# Mutating a minibinder against the strand surface of ApaG

A tryptophan sits in one of the strands of the bacterial protein ApaG, in a site that combines hydrophobic side chains with backbone groups available for hydrogen bonding. This site is the target for a 65-residue, three-helix minibinder.

Target sequence: MTKNTPASASKSTSKRQAASHPYEAITRGIRIRVEPQYLDDQSSPEDSHFVWSYAVEISNDGQETVQLKSRMWRITDAVGHTEEVRGPGVIGQTPTIQPGESFNYTSGCPLKTPQGIMVGSYQMTDESGKLFDVAIPAFSLDSPYTRRSMN

Starting binder: SLESIYKFLVFLLLFLASVVANRNSGDEEEQEKQRKKFKKRAEEIEKKRGELTEEELREIISEFQ

Predicted complex (target, then binder):
Amino acid sequence: MTKNTPASASKSTSKRQAASHPYEAITRGIRIRVEPQYLDDQSSPEDSHFVWSYAVEISNDGQETVQLKSRMWRITDAVGHTEEVRGPGVIGQTPTIQPGESFNYTSGCPLKTPQGIMVGSYQMTDESGKLFDVAIPAFSLDSPYTRRSMN
Amino acid sequence: SLESIYKFLVFLLLFLASVVANRNSGDEEEQEKQRKKFKKRAEEIEKKRGELTEEELREIISEFQ
Repeated sequence: MTKNTPASASKSTSKRQAASHPYEAITRGIRIRVEPQYLDDQSSPEDSHFVWSYAVEISNDGQETVQLKSRMWRITDAVGHTEEVRGPGVIGQTPTIQPGESFNYTSGCPLKTPQGIMVGSYQMTDESGKLFDVAIPAFSLDSPYTRRSMN
Repeated sequence: SLESIYKFLVFLLLFLASVVANRNSGDEEEQEKQRKKFKKRAEEIEKKRGELTEEELREIISEFQ
């Protein structure tokens, strides 16, 4: 019960998380929610090594079954260095998501800076096999060391 | 550093093995097979410590991001 459902208004608390998720995007009824988390135990600030996890929920609020085929990420660190990541699936999977169904996964991102931004897209197929892009909302990778180090 | 990238990749693969174990019931054999694949990949990366370039490591990491 500590975690409210992202799509539900079932409340036992006064929190507003169900109505305004900070990192959410919707494309053709496909809802993407992302929850990043700084991993203190996996990071080494003295070695310029900062690690986050990011939990992704992909919900099909539409009326057609879709299949995730590939993803693209654009990852920008605090000094503006940007890398692009592309590949098939997510975590080695190409899930098919039926109407009303969700797929959840978690992965990780290392940076050389204590702050950064990730943004991306999934490429999916609809029932006719036609490809379309689904936006992944931009989200901040923040840490307790953000703005402590100038250079 | 190259060492930090190795450590992250091994951590990520072992973390993914943990997540796969918690996915569902109903296909315990497939779950165990997936778990072993991630663990085996982590062992291969550790065995090749010092043999992979930064570009090769980033390509492997990208498979799981």

Nothing here is measured: the structures and the effect of every mutation come from computational predictions. At the outset, the binder's first helix lies against the target's strands, while the end of its third helix and its C terminus form backbone hydrogen bonds with the target. Each step mutates the parent sequence, meaning the best design so far.

## Step 1: L16I

L16I, placed in the starting binder, shifts predicted binding favorably. Both leucine and isoleucine at this first-helix position rest against target Ile91, and binder Phe15 now also reaches target Ser53. Isoleucine keeps the hydrophobic bulk but branches closer to the backbone, which may seat the helix more snugly. L16I is carried forward.

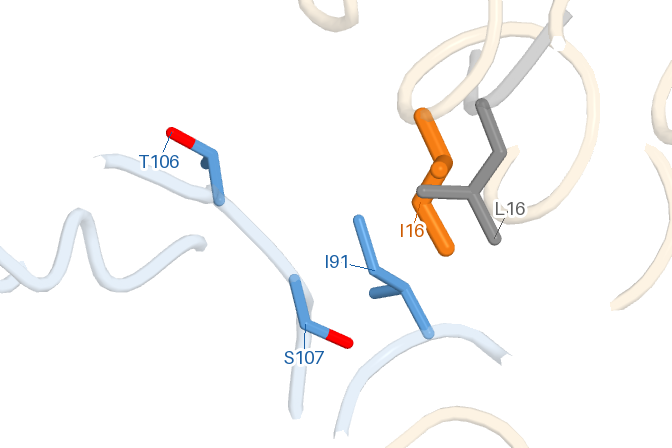
L16I with target Ile91, Thr106 and Ser107, showing the old side chain in gray, the new one in orange and the target residues in blue. In every panel, a dashed line is a polar contact in that particular model; some don't hold up in repeat predictions, and the text doesn't count them.

## Step 2: I16S, V19N, N24T and K37T

Per the model, binding after I16S, V19N, N24T and K37T falls far below that of the parent sequence, and the binder cannot be placed reliably. In the parent, Ile16 covers target Ile91 and Val19 meets target Thr106, whereas binder Asn24 and Lys37 only graze the surface. Turning the hydrophobic pair polar is the likeliest cause, though no mutation is isolated.

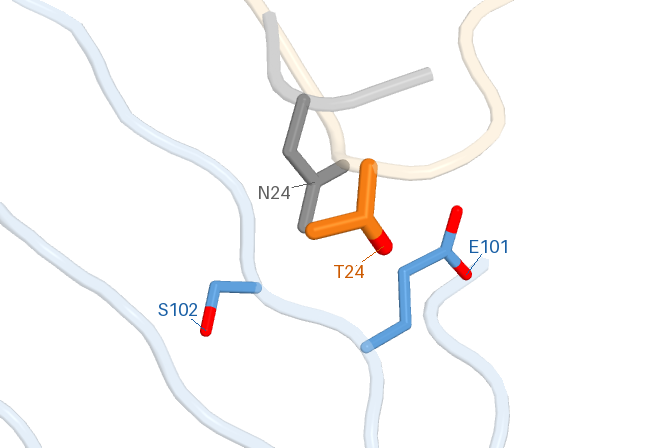
N24T beside target Glu101 and Ser102.

## Step 3: S4M and R35A

Under S4M and R35A, the predicted affinity rises. Binder Met4 lies against target His49, as serine does in the parent, and its longer side chain may cover the ring better. Position 35, in the second helix, makes no lasting target contact as arginine or alanine. Either mutation could be responsible, and both join the parent sequence.

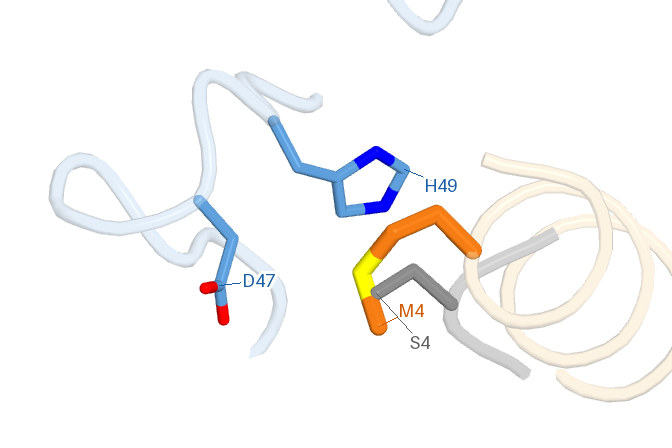
S4M next to target Asp47 and His49.

## Step 4: K7T, F11H, I16S and R23V

K7T, F11H, I16S and R23V together shift predicted binding very unfavorably, leaving no dependable pose. In the parent, Phe11 touches target Leu39 and Gln42, Ile16 touches target Ile91, and Arg23 hydrogen-bonds to the backbone of target Asn104. A more polar helix face and a valine unable to supply that bond could both hurt. Binder Lys7 has no steady partner, but its replacement may also contribute.

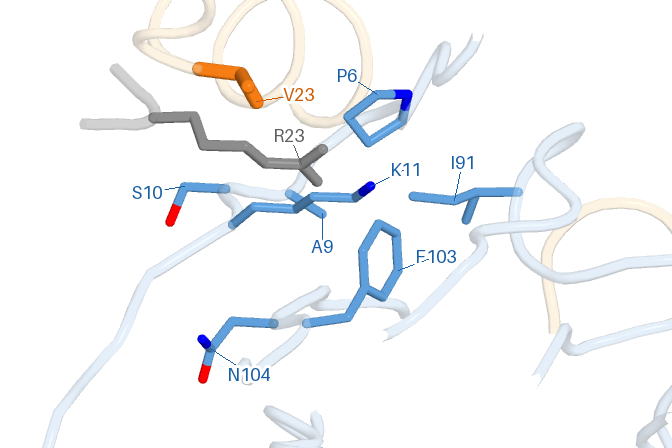
R23V with nearby target residues, including Ile91, Phe103 and Asn104.

## Step 5: M4E, F15L, I16L and R23K

Modelled binding moves downward after M4E, F15L, I16L and R23K. Binder Glu4 still meets target His49 but brings a negative charge near target Asp47. Leu15 touches target Ser107 in place of Ser53 and Thr106, and Lys23 only brushes target Asn104. Leu16 stays on target Ile91, while binder Phe38 loses contact with it. Repulsion and looser packing are both plausible costs, and the set also undoes step 1.

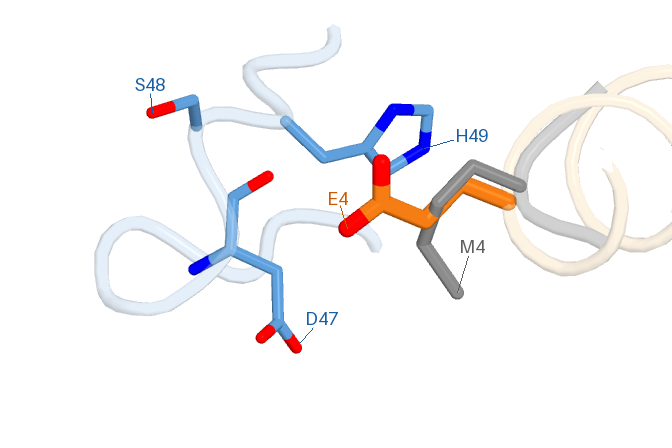
M4E near target Asp47, Ser48 and His49.

## Step 6: R23N and Q65H

Under R23N and Q65H, expected affinity drops steeply, and the binder's position becomes uncertain. The parent's terminal Gln65 hydrogen-bonds through its backbone to target Tyr54 and Trp73, and also bonds to the backbone of target Gly108. Histidine may fit poorly there, or asparagine at binder position 23 may be too short to reach target Asn104. This pair cannot distinguish the two.

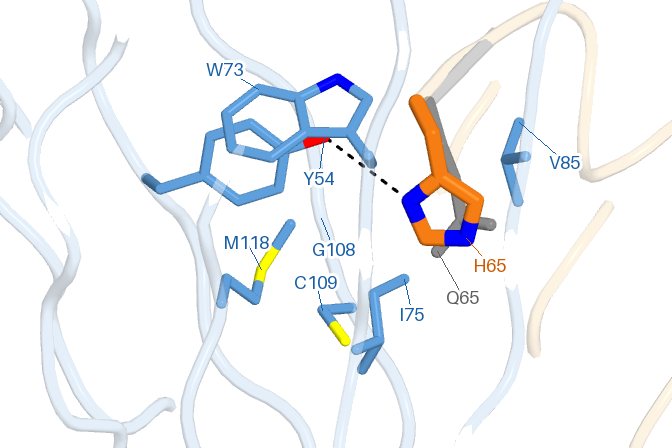
Q65H among target residues including Tyr54, Trp73 and Gly108.

## Step 7: F11Y

F11Y alone, placed in the parent sequence, causes a large unfavorable shift in predicted binding. Tyr11 keeps the contact with target Gln42 but loses Leu39, and binder Val19 comes off target Thr106. A new salt bridge from binder Glu54 to target Lys112 does not make up the difference. Since tyrosine adds only a hydroxyl, this spot seems to have little tolerance for extra length or polarity at the ring tip.

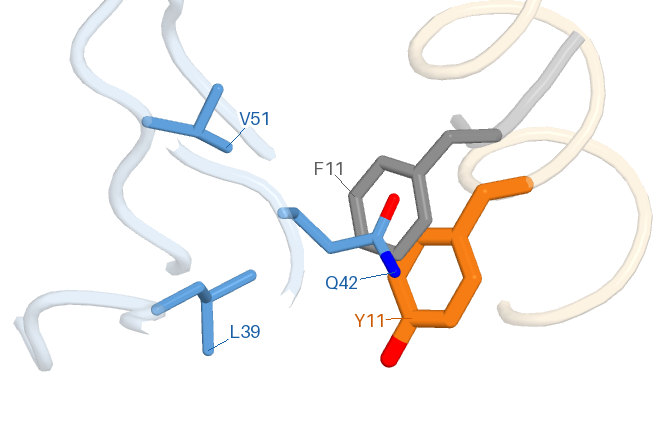
F11Y with target Leu39, Gln42 and Val51.

## Step 8: F64Y

Per the model, binding after F64Y moves neither up nor down appreciably. This third-helix residue bonds to target Ser107 through its backbone in both versions, which may be why the hydroxyl is tolerated here. Binder Phe38 leaves target Ile91, while binder Arg58 no longer sits near the like charge of target Lys112. The parent sequence keeps Phe64.

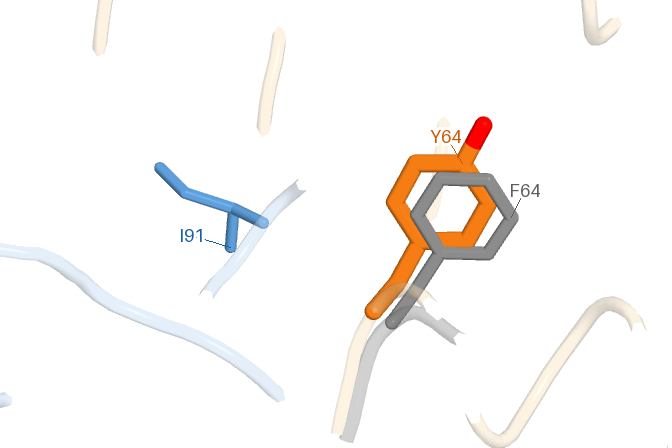
F64Y with target Ile91.

## Step 9: K7T and F38E

Under K7T and F38E, computed affinity falls sharply, with no trustworthy placement of the binder. In the parent, Phe38 reaches from the second helix to join Ile16 on target Ile91. A carboxylate should be a poor partner for that aliphatic side chain, although K7T may share the blame.

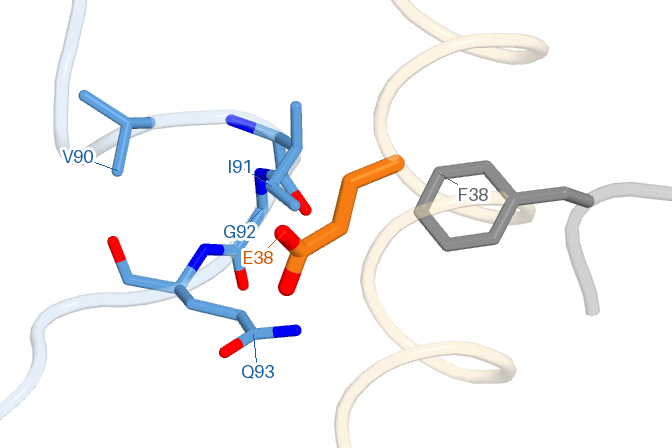
The F38E variant laid onto the earlier design's pose, with target Val90, Ile91, Gly92 and Gln93.

## Step 10: Q65F

Q65F shifts predicted binding unfavorably. The new ring settles against target Ile75, Val85 and Pro110, but the hydrogen bonds to target Tyr54, Trp73 and Gly108 give way to a backbone bond with target Arg71. Additional hydrophobic contact is no guarantee of a gain, and accommodating a bulky ring may strain the binder's terminus.

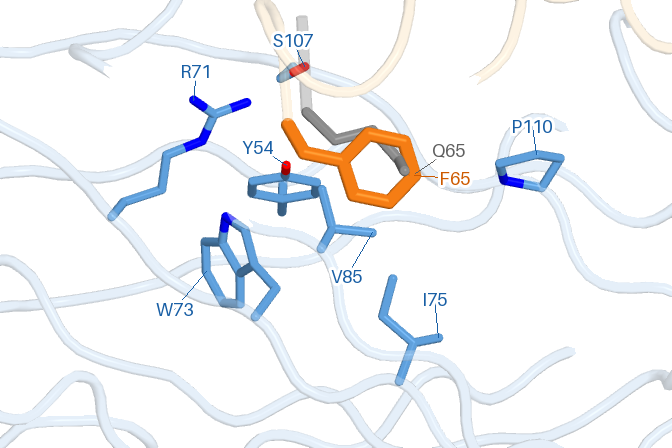
Q65F among target residues including Arg71, Ile75, Val85 and Pro110.

## Step 11: Q65V

Modelled binding after Q65V stays about level with the parent sequence. Valine also trades glutamine's hydrogen bonds for a backbone bond to target Arg71, and binder Leu12 gains contact with target Gly108. The original bonds therefore look replaceable, which points to phenylalanine's size or shape as the problem in step 10. Gln65 stays.

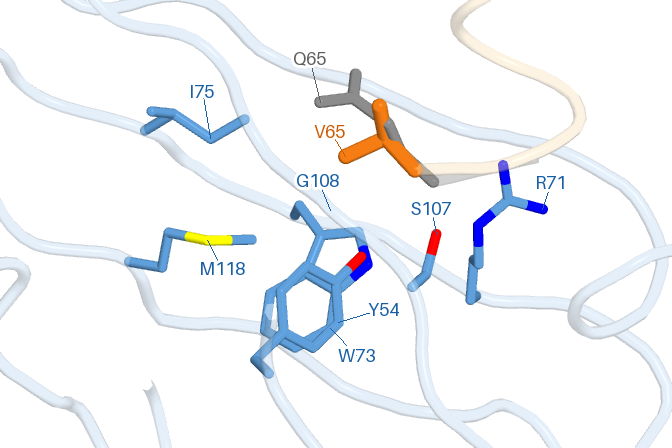
Q65V near target Tyr54, Arg71, Trp73 and Gly108.

## Step 12: K7Y

Under K7Y, predicted affinity drops a long way, and no convincing complex emerges. Binder Lys7 has no persistent target partner, so the contacts do not explain this. The result is also a reason not to dismiss K7T as a bystander in steps 4 and 9.

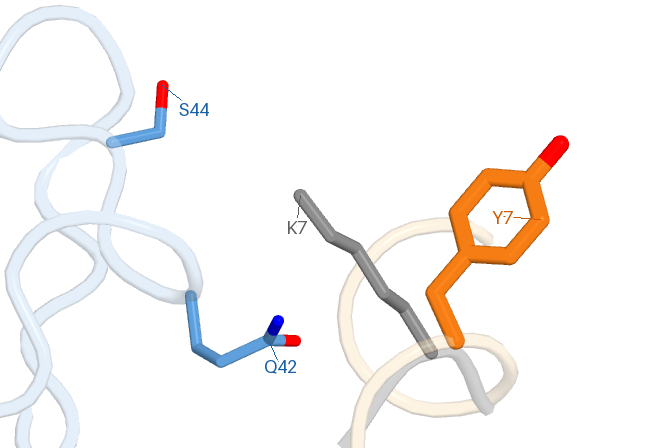
K7Y with target Gln42 and Ser44.

## Step 13: F15W, I16R, E63D and Q65Y

F15W, I16R, E63D and Q65Y, placed in the parent sequence, weaken predicted binding greatly and leave the pose unresolved. Arginine puts a charge where binder Ile16 covers target Ile91, and tryptophan enlarges the ring that meets target Ser53 and Thr106. Tyr65 resembles the phenylalanine of step 10, while the parent's Glu63 only skims the target. Several of these changes could add up to the loss.

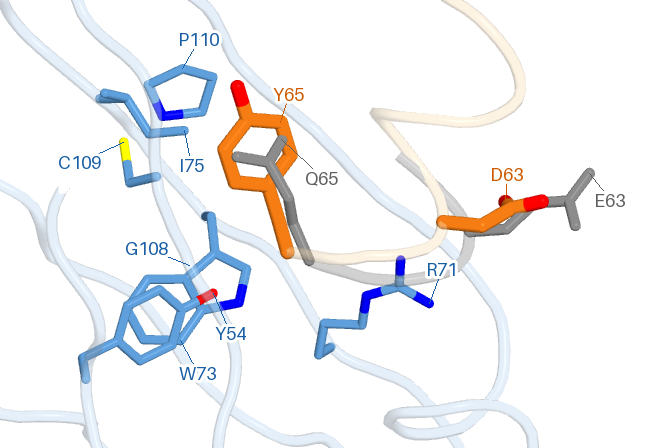
Q65Y and E63D with target residues including Tyr54, Arg71 and Trp73.

## Step 14: F8V

Per the model, binding after F8V moves far downward. Binder Phe8 spans target Val51, Gly108, Cys109 and Pro110, whereas valine reaches only Val51 and Pro110. Binder Leu12 slips from target Ser107 to Gly108, and binder Gln65 loses its bond to that glycine. New polar links, from binder Arg23 to target Gln93 and binder Glu54 to target Lys112, do not compensate. Glycine leaves open space above a strand, and a broad ring probably fills it in a way valine cannot.

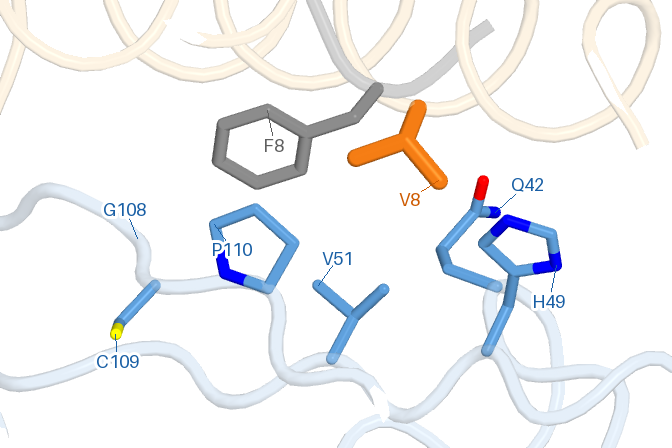
F8V with target residues including Val51, Gly108, Cys109 and Pro110.

## Step 15: F11G

Under F11G, expected affinity declines heavily. Without a side chain, position 11 loses target Leu39 and hardly reaches target Gln42. Binder Val19 again leaves target Thr106, although binder Gln65 picks up target Val85. Glycine may also destabilize the helix, but the losses shared with F11Y suggest that phenylalanine's fit against Leu39 matters.

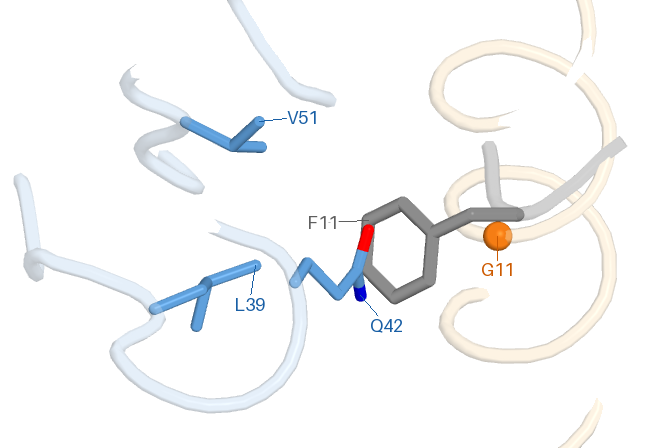
F11G with target Leu39, Gln42 and Val51.

## Step 16: L12F, F15N, F38L and S62T

L12F, F15N, F38L and S62T shift computed binding very unfavorably, and the binder has no well-defined position. All four sites touch the target in the parent: Leu12 at Ser107, Phe15 at Ser53 and Thr106, Phe38 at Ile91, and Ser62 through a backbone bond to Arg71. Crowding at position 12 or losing either ring could disrupt the fit, but the effects cannot be separated.

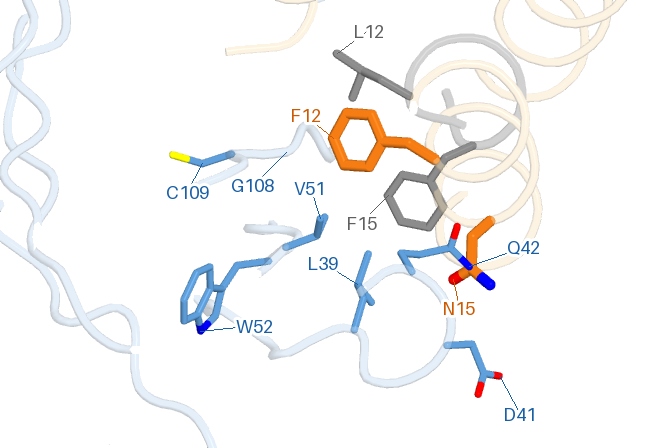
L12F and F15N with target residues including Leu39, Val51 and Gly108.

## Step 17: V19K, S25G, G50D and F64Y

Modelled binding after V19K, S25G, G50D and F64Y moves far upward. Binder Lys19 keeps valine's contact with target Thr106, presumably using its aliphatic stem, and Tyr64 retains the backbone bond to target Ser107. Binder Arg23 now hydrogen-bonds to target Gln93. Positions 25, in a loop, and 50, in the second helix, have no stable target contact before or after.

These modest contact changes do not fully explain so large a gain. Gly25 might let the loop present Arg23 differently, and the neutral result for F64Y alone points toward the other mutations or their combination. All four enter the parent sequence.

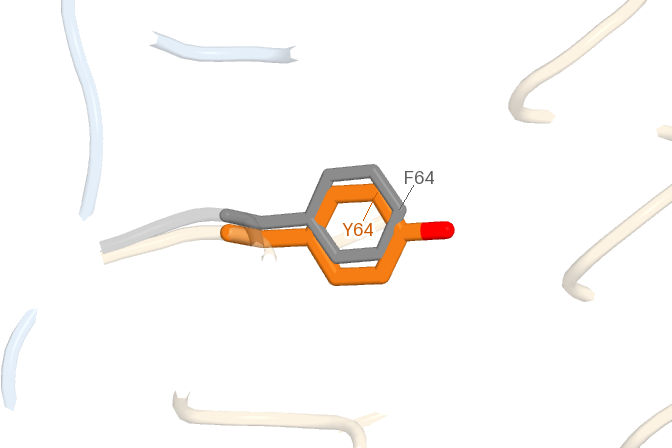
F64Y, with no target residue close enough to be drawn.

## Step 18: F11Y, K19L, F38M and E63W

Under F11Y, K19L, F38M and E63W, predicted affinity falls steeply, and the binder adopts a different pose. Tyr11 loses steady contact, Met38 scarcely reaches target Ile91, and position 19 moves from target Thr106 to Leu39, Ser107 and Gly108. Trp63 exchanges a backbone bond to target Arg71 for packing along the target's Pro88 to Thr94 stretch and backbone bonds with its Ile91 and Gly92. F11Y is a strong suspect given step 7, though the others may help displace the binder.

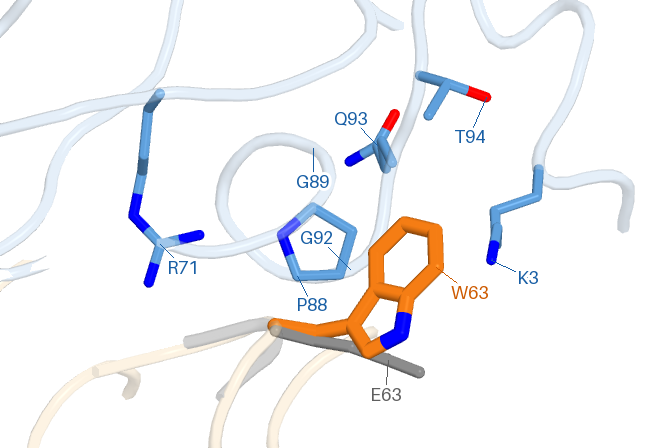
E63W with the old binder laid onto the new pose, near target Arg71, Pro88, Gly92 and Gln93.

## Step 19: Y6F, R23K, G26S and Q65I

Y6F, R23K, G26S and Q65I leave predicted binding roughly where it is in the parent sequence. Binder positions 6 and 26 still lack steady target contacts. Lys23 bonds to the backbone of target Asn104, replacing arginine's contacts with target Gln93 and Phe103, and Ile65 switches to target Arg71 as valine does in step 11. Binder Phe8 loses target Gly108, and binder Ser62 loses target Val85. These changes may be individually small or may cancel, and none is kept.

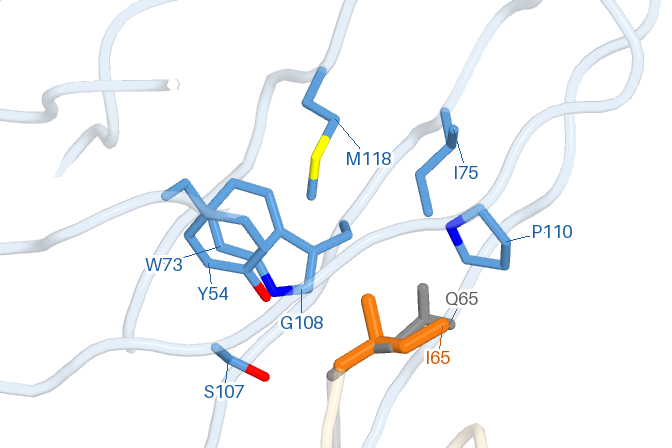
Q65I among target residues including Tyr54, Trp73 and Ile75.

## The resulting design

The best design comes from step 17 and is predicted to bind far better than the start. It carries S4M, L16I, V19K, S25G, R35A, G50D and F64Y.

Final binder: SLEMIYKFLVFLLLFIASKVANRNGGDEEEQEKQAKKFKKRAEEIEKKRDELTEEELREIISEYQ

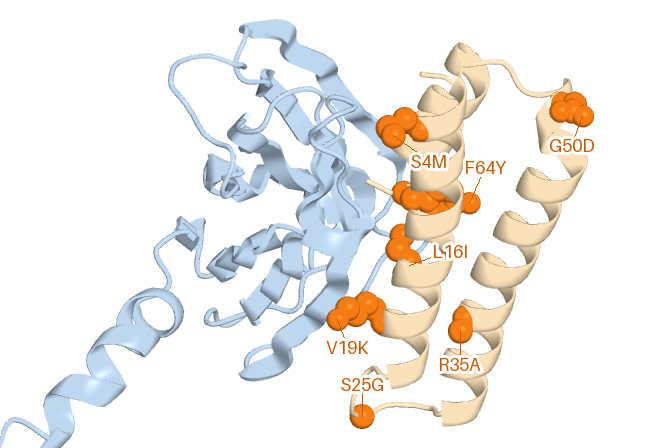
The final complex, with the target in pale blue, the binder in pale orange and the side chains that differ from the start as orange spheres.

## What ApaG wants from a binder

The predictions favor a closely fitted hydrophobic face on the binder's first helix. Single mutations give the clearest support for Phe8 over target Val51 and the Gly108 to Pro110 segment, Phe11 against target Leu39 and Gln42, and isoleucine over leucine at position 16 against target Ile91. Combined mutations suggest also keeping binder Leu12, Phe15 and Phe38.

Around that core, the favored design has Met4 by target His49, Lys19 on target Thr106, and a long hydrogen-bond donor at position 23. Binder residues 62 to 65 engage target Tyr54, Arg71, Trp73 and Ser107 largely through their backbone. There is some freedom here: phenylalanine or tyrosine at 64, and glutamine, valine or probably isoleucine at 65.

The predictions argue against shrinking binder Phe8 or Phe11, adding a hydroxyl to Phe11, putting an aromatic ring at 65, or replacing Lys7 with tyrosine. With less certainty, they also disfavor an acidic side chain beside target Asp47, and polar or charged replacements for the binder residues that cover target Ile91.